The surface this binder covers is a stretch of helix and its neighbouring loops, where small hydrophobic side chains lie among a few charged ones. It belongs to 2-amino-4-hydroxy-6-hydroxymethyldihydropteridine diphosphokinase, a folate pathway enzyme, here from the Terrabacteria group. All structures and binding effects below are computed, and only experiments could confirm them.

The target: MTRAYLSLGANIGDPEAQLVEALRRLAVSPGNRLAAVSSLYRTAPQGFTDQPDFLNCAVALDTALDPYALLALTQSVEAALGRVRTIRWGPRTIDIDILLHGEARLSDPRLTLPHPRMLERAFVLVPLLEVWQDGDGPAGISRAGLEARLGQLASQPVERVLDRASLLKRVQGVE

The starting 63-residue minibinder: RREDDYMMDPDDFIFFSNFFLGALEEAYEEGLISRERYESYRRLKLDYVNDYYRRRYEYERRR

Predicted starting complex, target first:
Amino acid sequence: MTRAYLSLGANIGDPEAQLVEALRRLAVSPGNRLAAVSSLYRTAPQGFTDQPDFLNCAVALDTALDPYALLALTQSVEAALGRVRTIRWGPRTIDIDILLHGEARLSDPRLTLPHPRMLERAFVLVPLLEVWQDGDGPAGISRAGLEARLGQLASQPVERVLDRASLLKRVQGVE
Amino acid sequence: RREDDYMMDPDDFIFFSNFFLGALEEAYEEGLISRERYESYRRLKLDYVNDYYRRRYEYERRR
């Protein structure tokens, strides 16, 4: 088993339901174990658009999938949720990004690890810090380092809208 | 490859894979198989799971 960290975001239709279903699908896949889930956060869309606010969360998985198999799983989940949404011609309803997969360092056009933009996004770092364990990931990534990067992103407000225990209960089907 | 147009549905794959892994773990916890046999069978199954998802990725790209 290898520790992986993923970021999830949705802003179309019922984004909370989409995120809960995506987390369920990731957790029940063979060779995966849900190690931790973050709180649910709201962030404003960037620019002058009239898009709905985003909901964001992070998950820590213990996985037997290698980075490319995990990528294939995340894309399958995105596709499945895009097909069952109420808007048949709408844009993709959910985004799932792999942030880290153990100590892997990849520079493939299809998959770059560590995720190239994770340190630039408060909506990634805030939930990630809730599920982060030091000693995970490649050398040079630590809670202190992630917190320092987050401190440089004060222009990106992130609002908690559902705590960790409540989100976990919804993923597990206990309310 | 004459079976390229067929791929097990992900929901069925998840169900049967988890059933196998659960039965394997139960057999180990009951002492019916050794730790070494358990780890060997589990590794082979998880290698197959990895292969399924890599093949699934190529299948989705071609649609």

The binder's second helix lies against the target's V28 and P30, while its third runs past A64, L65, D66 and A69. Each trial makes one or more swaps in the template, the best design so far.

Is the Y53H/R61Y variant predicted to be worse at binding than the template?

Result: Yes, far worse. The binder's Y53 hydrogen-bonds to the target's S29 and rests against L65, A69 and L73, whereas R61 has no lasting partner. The variant cannot be placed reliably. Histidine may be too small and polar for that hydrophobic patch, though the two swaps are not tested separately.

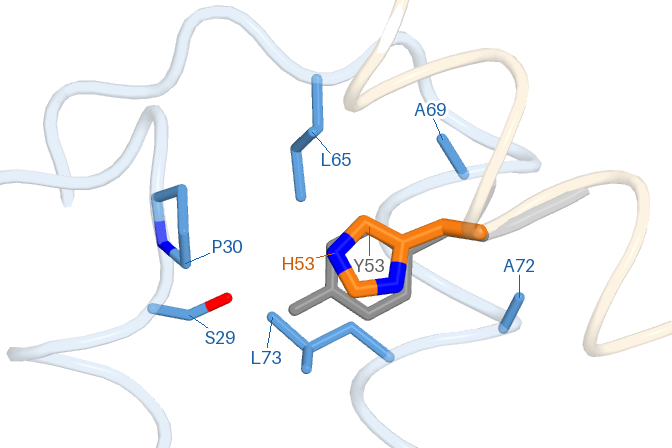
Y53H near the target's S29, L65, A69 and L73, with the old side chain gray, the new one orange and target residues blue. Each close-up shows one of several predicted models, with close polar atoms joined by dashes; the discussion ignores those that don't recur across predictions.

Does the L21M/R42I/R61P/R63Y variant lose predicted affinity for the target?

Result: No, affinity is about the same. Methionine at binder position 21 grazes the target's P30 and G31, as leucine does, and the other new side chains find no partner. Removing R63 relieves a like-charge encounter with the target's R83, but the binder's E60 loses its salt bridge to that residue, so the effects may cancel.

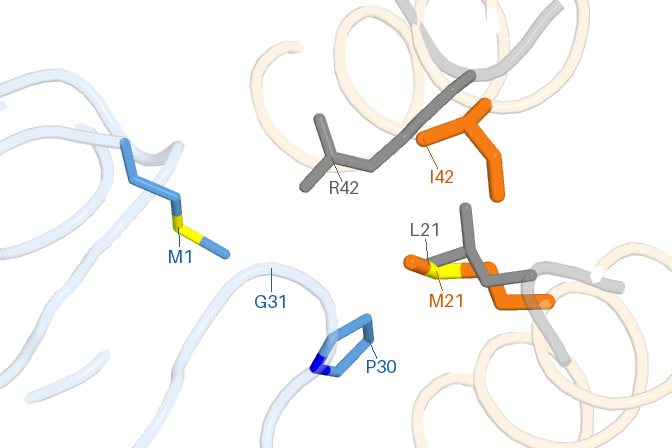
L21M and R42I with the target's M1, P30 and G31.

Is the target expected to be bound less tightly after R56L/R61K?

Result: No, much more tightly, and this becomes the template. Position 56 only brushes the target's S76 before and after, and 61 holds no steady contact. Elsewhere, the binder's Y53 takes over from Y57 against the target's A72, and a salt bridge from E58 to the target's R110 appears as the one from E60 to R83 goes. These shifts do not clearly explain so large a gain.

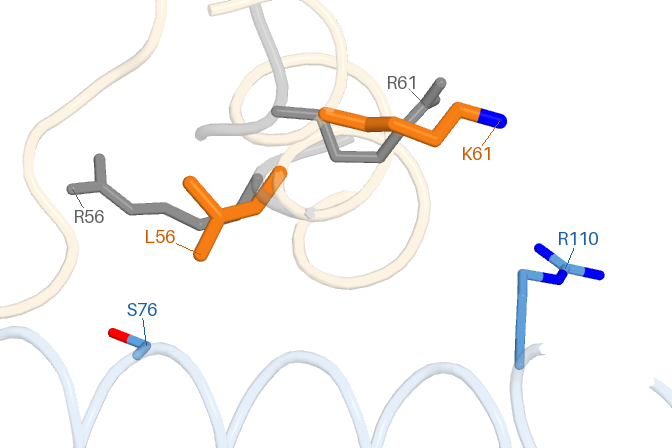
R56L and R61K with the target's S76 and R110.

Will L21G/R42A/L46M/E58V let the modelled binder engage the target more strongly?

Result: No, much less strongly. The binder loses faint contacts with the target's P30 and M1, along with the new salt bridge to R110. Its M46 keeps leucine's contact with the target's A64 and also reaches G31. Glycine at 21 could loosen the second helix too, so there are several plausible causes.

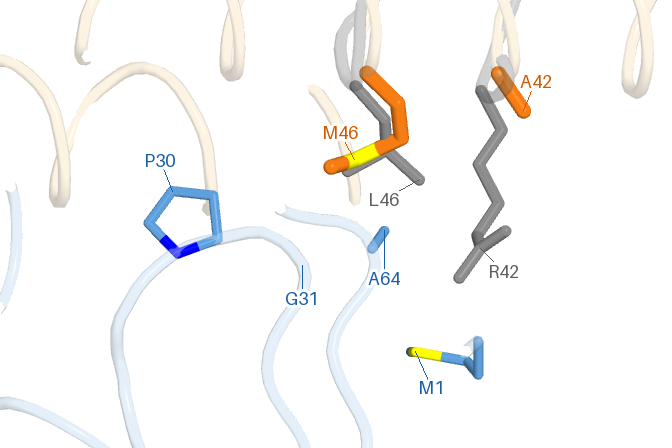
L46M and R42A with the target's M1, P30, G31 and A64.

Is the S17F/Y53D variant a stronger predicted binder than the template?

Result: No, far weaker, with no dependable binding arrangement. The binder's small S17 sits against the target's P30, where phenylalanine may not fit. Aspartate at 53 would put a charge among the target's L65, A69, A72 and L73, a poor substitute for an aromatic ring.

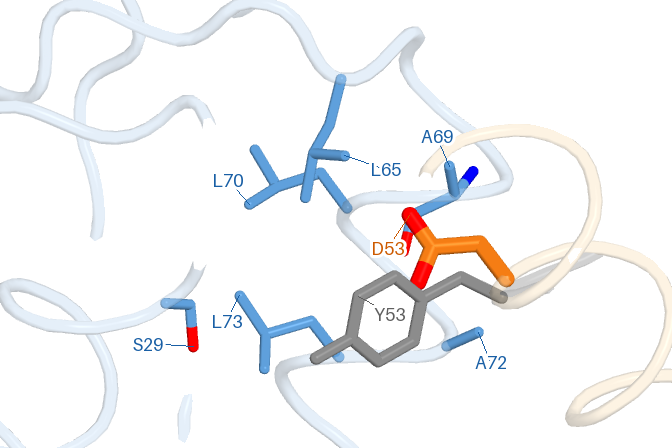
Y53D laid onto the earlier design's pose, near the target's L65, A69, A72 and L73.

Is the R2N variant computed to be worse at binding than the template?

Result: No, they are comparable. Position 2 is in the binder's first helix, and neither side chain keeps in touch with the target. The template stays.

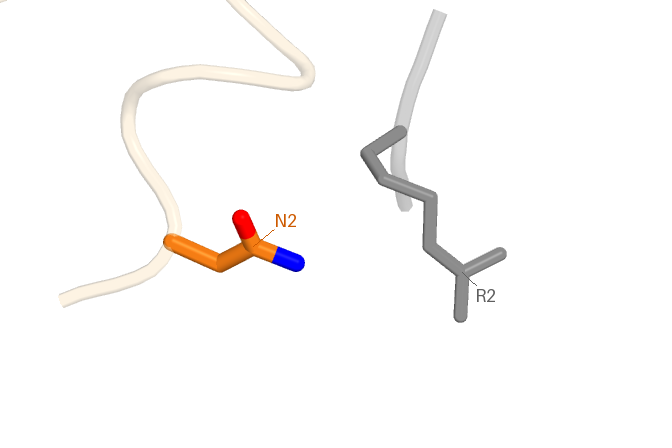
R2N, with the old binder laid onto the new pose and no target residue close enough to draw.

Does the I14V/N18D/L56G/E58S variant lose affinity in the prediction?

Result: Yes, a great deal, and its position on the target becomes uncertain. In the template, I14 touches the target's P30, N18 hydrogen-bonds to the backbone of V28, L56 skims S76 and E58 pairs with R110. Aspartate lacks asparagine's hydrogen-bond donor, serine cannot form a salt bridge and glycine tends to weaken helices. Any of these might contribute.

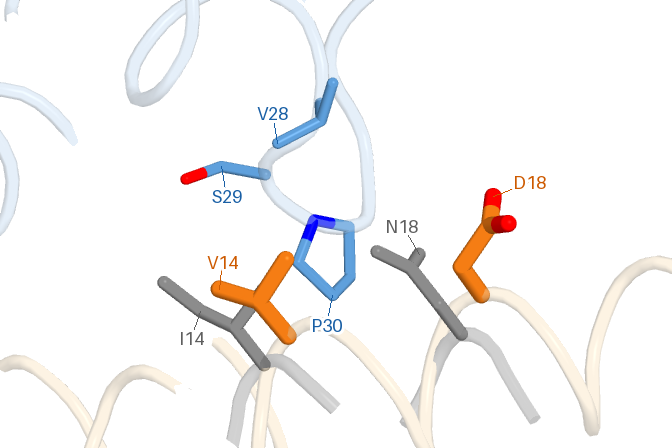
I14V and N18D beside the target's V28, S29 and P30.

Is the target predicted to be bound less tightly after I14V alone?

Result: No, more tightly, and the swap joins the template. Valine keeps isoleucine's contact with the target's P30 and also meets V28, so the shorter side chain may nest better against this loop. The previous loss therefore probably comes from the accompanying swaps.

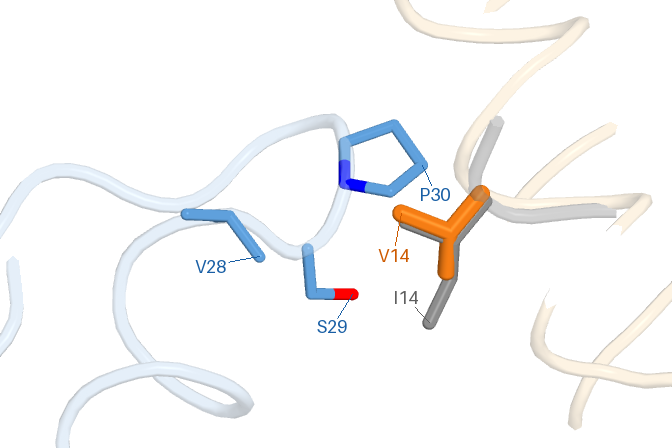
I14V beside the target's V28, S29 and P30.

Should we expect N18W to let the binder engage the target more strongly?

Result: No, less strongly. Tryptophan retains the hydrogen bond to the target's V28 backbone and the contact with P30, and also leans on V28. Farther along, the binder's N50 trades a bond to the target's A64 backbone for one to D66, and R54 reaches Y68. These contacts do not account for the drop, though the bulky ring may be awkward here.

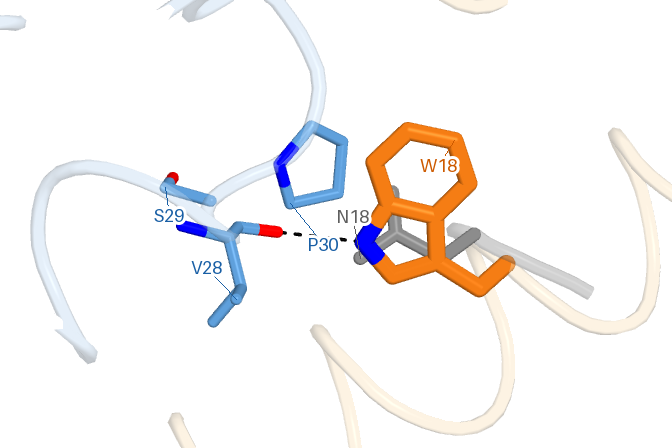
N18W beside the target's V28, S29 and P30.

Is the D11E/G22S/Y53W/E60N variant modelled as a stronger binder than the template?

Result: Yes, stronger, and all four swaps are carried forward. The binder's W53 gives up tyrosine's hydrogen bond to the target's S29 but covers L65, A69, A72 and L73 and extends to S76. E11 preserves a salt bridge to the target's R25, while positions 22 and 60 remain out of contact.

Nearby, the binder's N50 again exchanges the target's A64 for D66, R54 settles against D66 and Y68, and Y57 leaves Q75. The broader ring is an appealing explanation, but serine may also steady the second helix, and no swap can be credited alone.

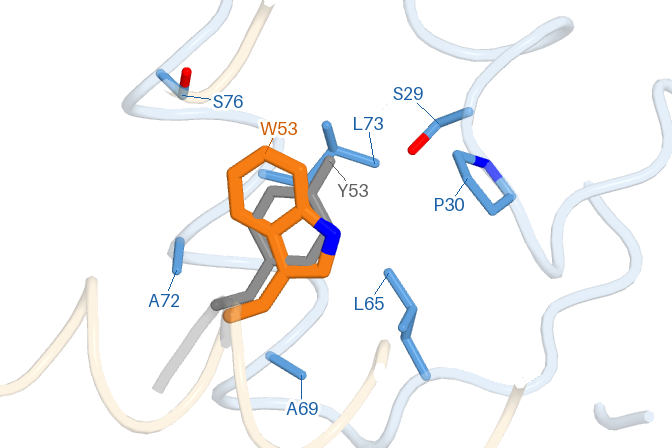
Y53W among the target's L65, A69, A72, L73 and S76.

Is the P10L/S17N/N50Q/Y57D variant predicted to bind worse than the template?

Result: Yes, far worse, and no trustworthy complex emerges. The binder's P10 lies at the fringe by the target's S76, but the others are well engaged: S17 with P30, N50 with L65 and D66, and Y57 with Y68, L71 and R110. Longer side chains at 17 and 50 may spoil the fit, and aspartate cannot supply tyrosine's broad ring.

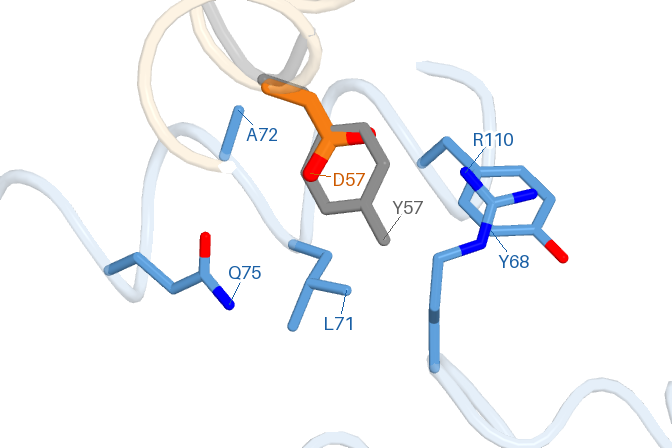
Y57D laid onto the earlier design's pose, near the target's Y68, L71 and R110.

Does the F19L variant lose computed affinity for the target?

Result: No, affinity is essentially preserved, and the template is unchanged. Although it follows N18 in the binder's second helix, position 19 makes no regular target contact with either side chain.

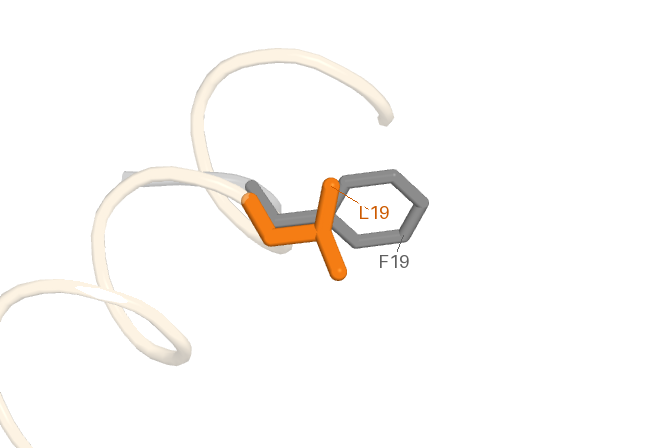
F19L, with no target residue close enough to draw.

Will the target be bound less tightly in the model after F20Y/R35E?

Result: No, about as tightly. One swap adds a hydroxyl in the binder's second helix and the other reverses a charge in its third, but neither position engages the target. Neither swap is kept.

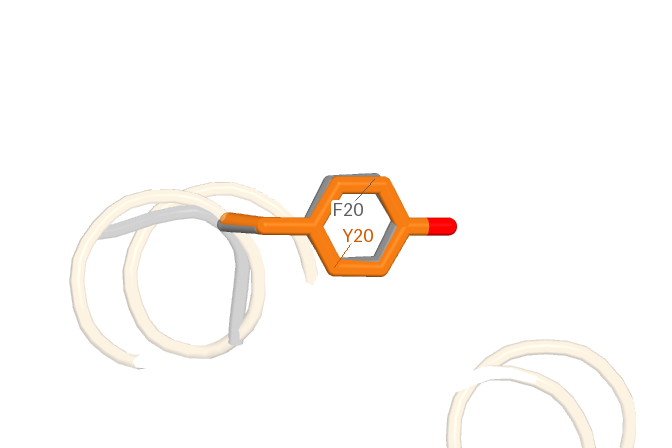
F20Y, with no target residue within drawing range.

Is L21A/L56T predicted to let the binder engage the target more strongly?

Result: No, less strongly. The binder's L21 now rests on the target's P30, and alanine falls short of it. T56 gains a contact with the target's A72 that leucine lacks. The lost packing may outweigh that gain, or threonine may suit the helix less well.

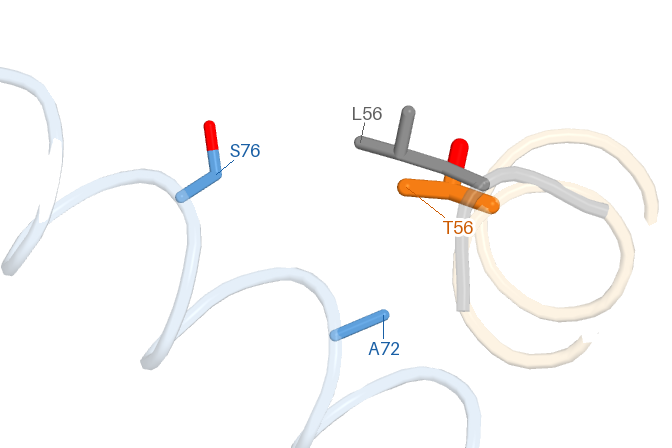
L56T near the target's A72 and S76.

Is the N50G variant expected to be a stronger binder than the template?

Result: No, far weaker. The binder's N50 nestles against the target's L65 and makes hydrogen bonds to D66, including its backbone. Glycine only skims L65 and A69, and the binder's L46 also comes away from A64. This lone swap suggests that asparagine anchors the third helix, although glycine's flexibility may add to the cost.

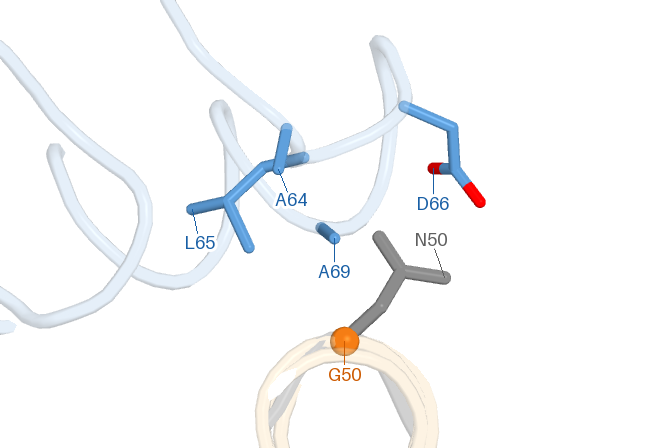
N50G with the target's A64, L65, D66 and A69.

Is the M7L variant worse at binding than the template, as modelled?

Result: No, the two are comparable, so methionine stays. Position 7 lies in a binder loop, where neither hydrophobic side chain finds a lasting hold on the target.

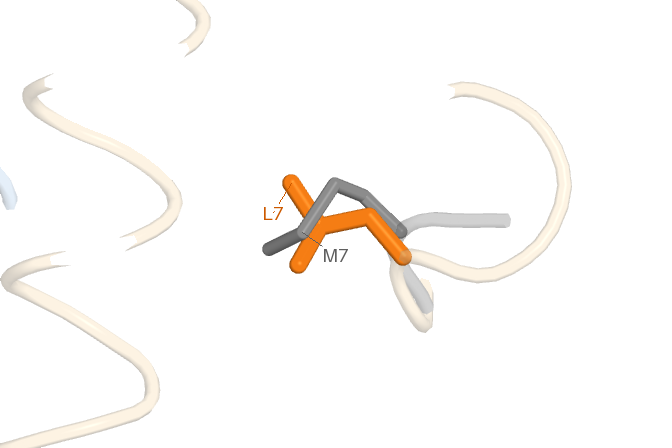
M7L, with no target residue near enough to show.

Does the P10M/L46Y variant lose predicted affinity?

Result: Yes, a large amount. Position 10 still grazes the target's S76, while Y46 touches G31 as well as A64. The binder's N50 and Y57 regain the target's A64 backbone and Q75, but the E11 salt bridge to R25 goes, as do an N50 hydrogen bond and R54 packing at D66. The larger ring or the loss of proline may shift how the helices sit.

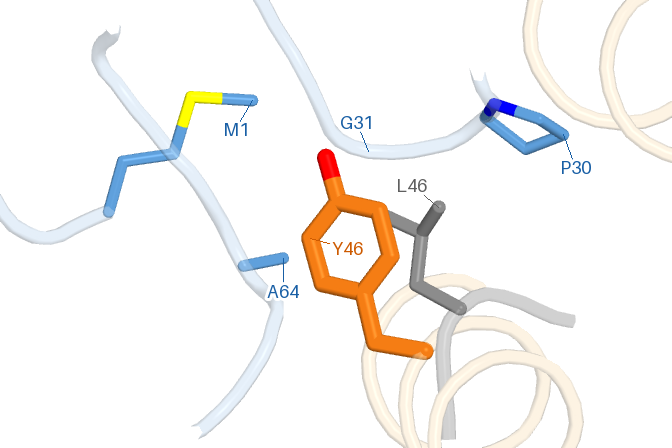
L46Y with the target's M1, P30, G31 and A64.

Is the target expected to be bound less tightly after P10I/L46Y/Y57V/E58Q?

Result: Yes, far less tightly, and the binder finds no convincing placement. E58 has no stable partner in this template, but the other swaps again alter positions beside the target's S76 and A64 and remove the ring that meets Y68, L71 and R110. Their separate costs are unknown.

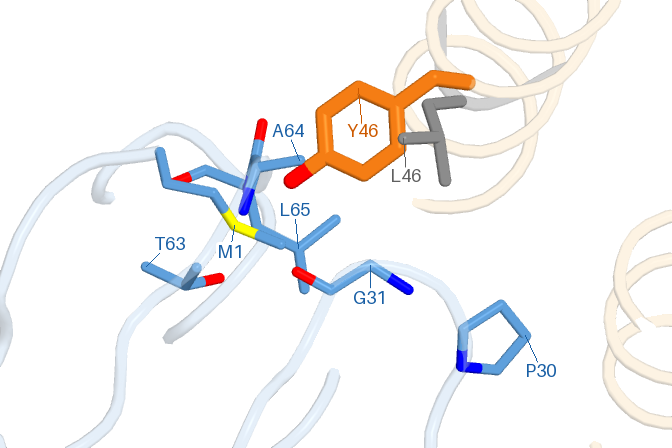
L46Y laid onto the earlier design's pose, near the target's P30, G31, A64 and L65.

The best design combines R56L/R61K, I14V and D11E/G22S/Y53W/E60N. It is predicted to bind far better than the start, with a confidently modelled interface.

Its sequence: RREDDYMMDPEDFVFFSNFFLSALEEAYEEGLISRERYESYRRLKLDYVNDYWRRLYEYNKRR

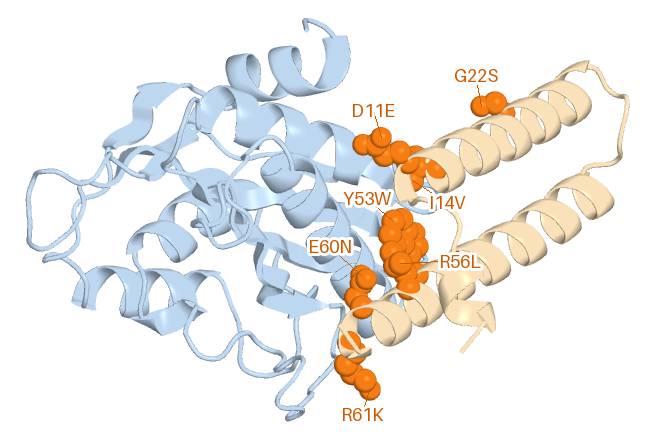
The final complex, with the target pale blue, the binder pale orange and side chains that differ from the start as orange spheres.

The predictions favor a close fit around the target's P30, made by the binder's V14, S17, N18, L21 and V49. Valine beats isoleucine at 14, and asparagine, bonded to the V28 backbone, beats tryptophan at 18. Variants that enlarge 17 or shrink 21 fare worse, though always alongside other swaps. At the edge, an acidic residue at binder position 11 pairs with the target's R25.

On the third helix, the predictions favor asparagine at 50 for its hydrogen bonds to the target's D66, supported by a salt bridge from the binder's R54. They also favor a large aromatic at 53 over the target's L65, A69, A72 and L73, tyrosine at 57 against Y68, L71 and R110, and leucine at 46 beside A64.

Glycine at 50 is the clearest thing to avoid. Histidine or aspartate at 53, smaller residues at 57, methionine or tyrosine at 46 and replacements for P10 all appear only in combinations predicted to bind much worse. Binder positions 2, 7, 19, 20 and 35 stay clear of the target and tolerate the swaps tried with little predicted effect.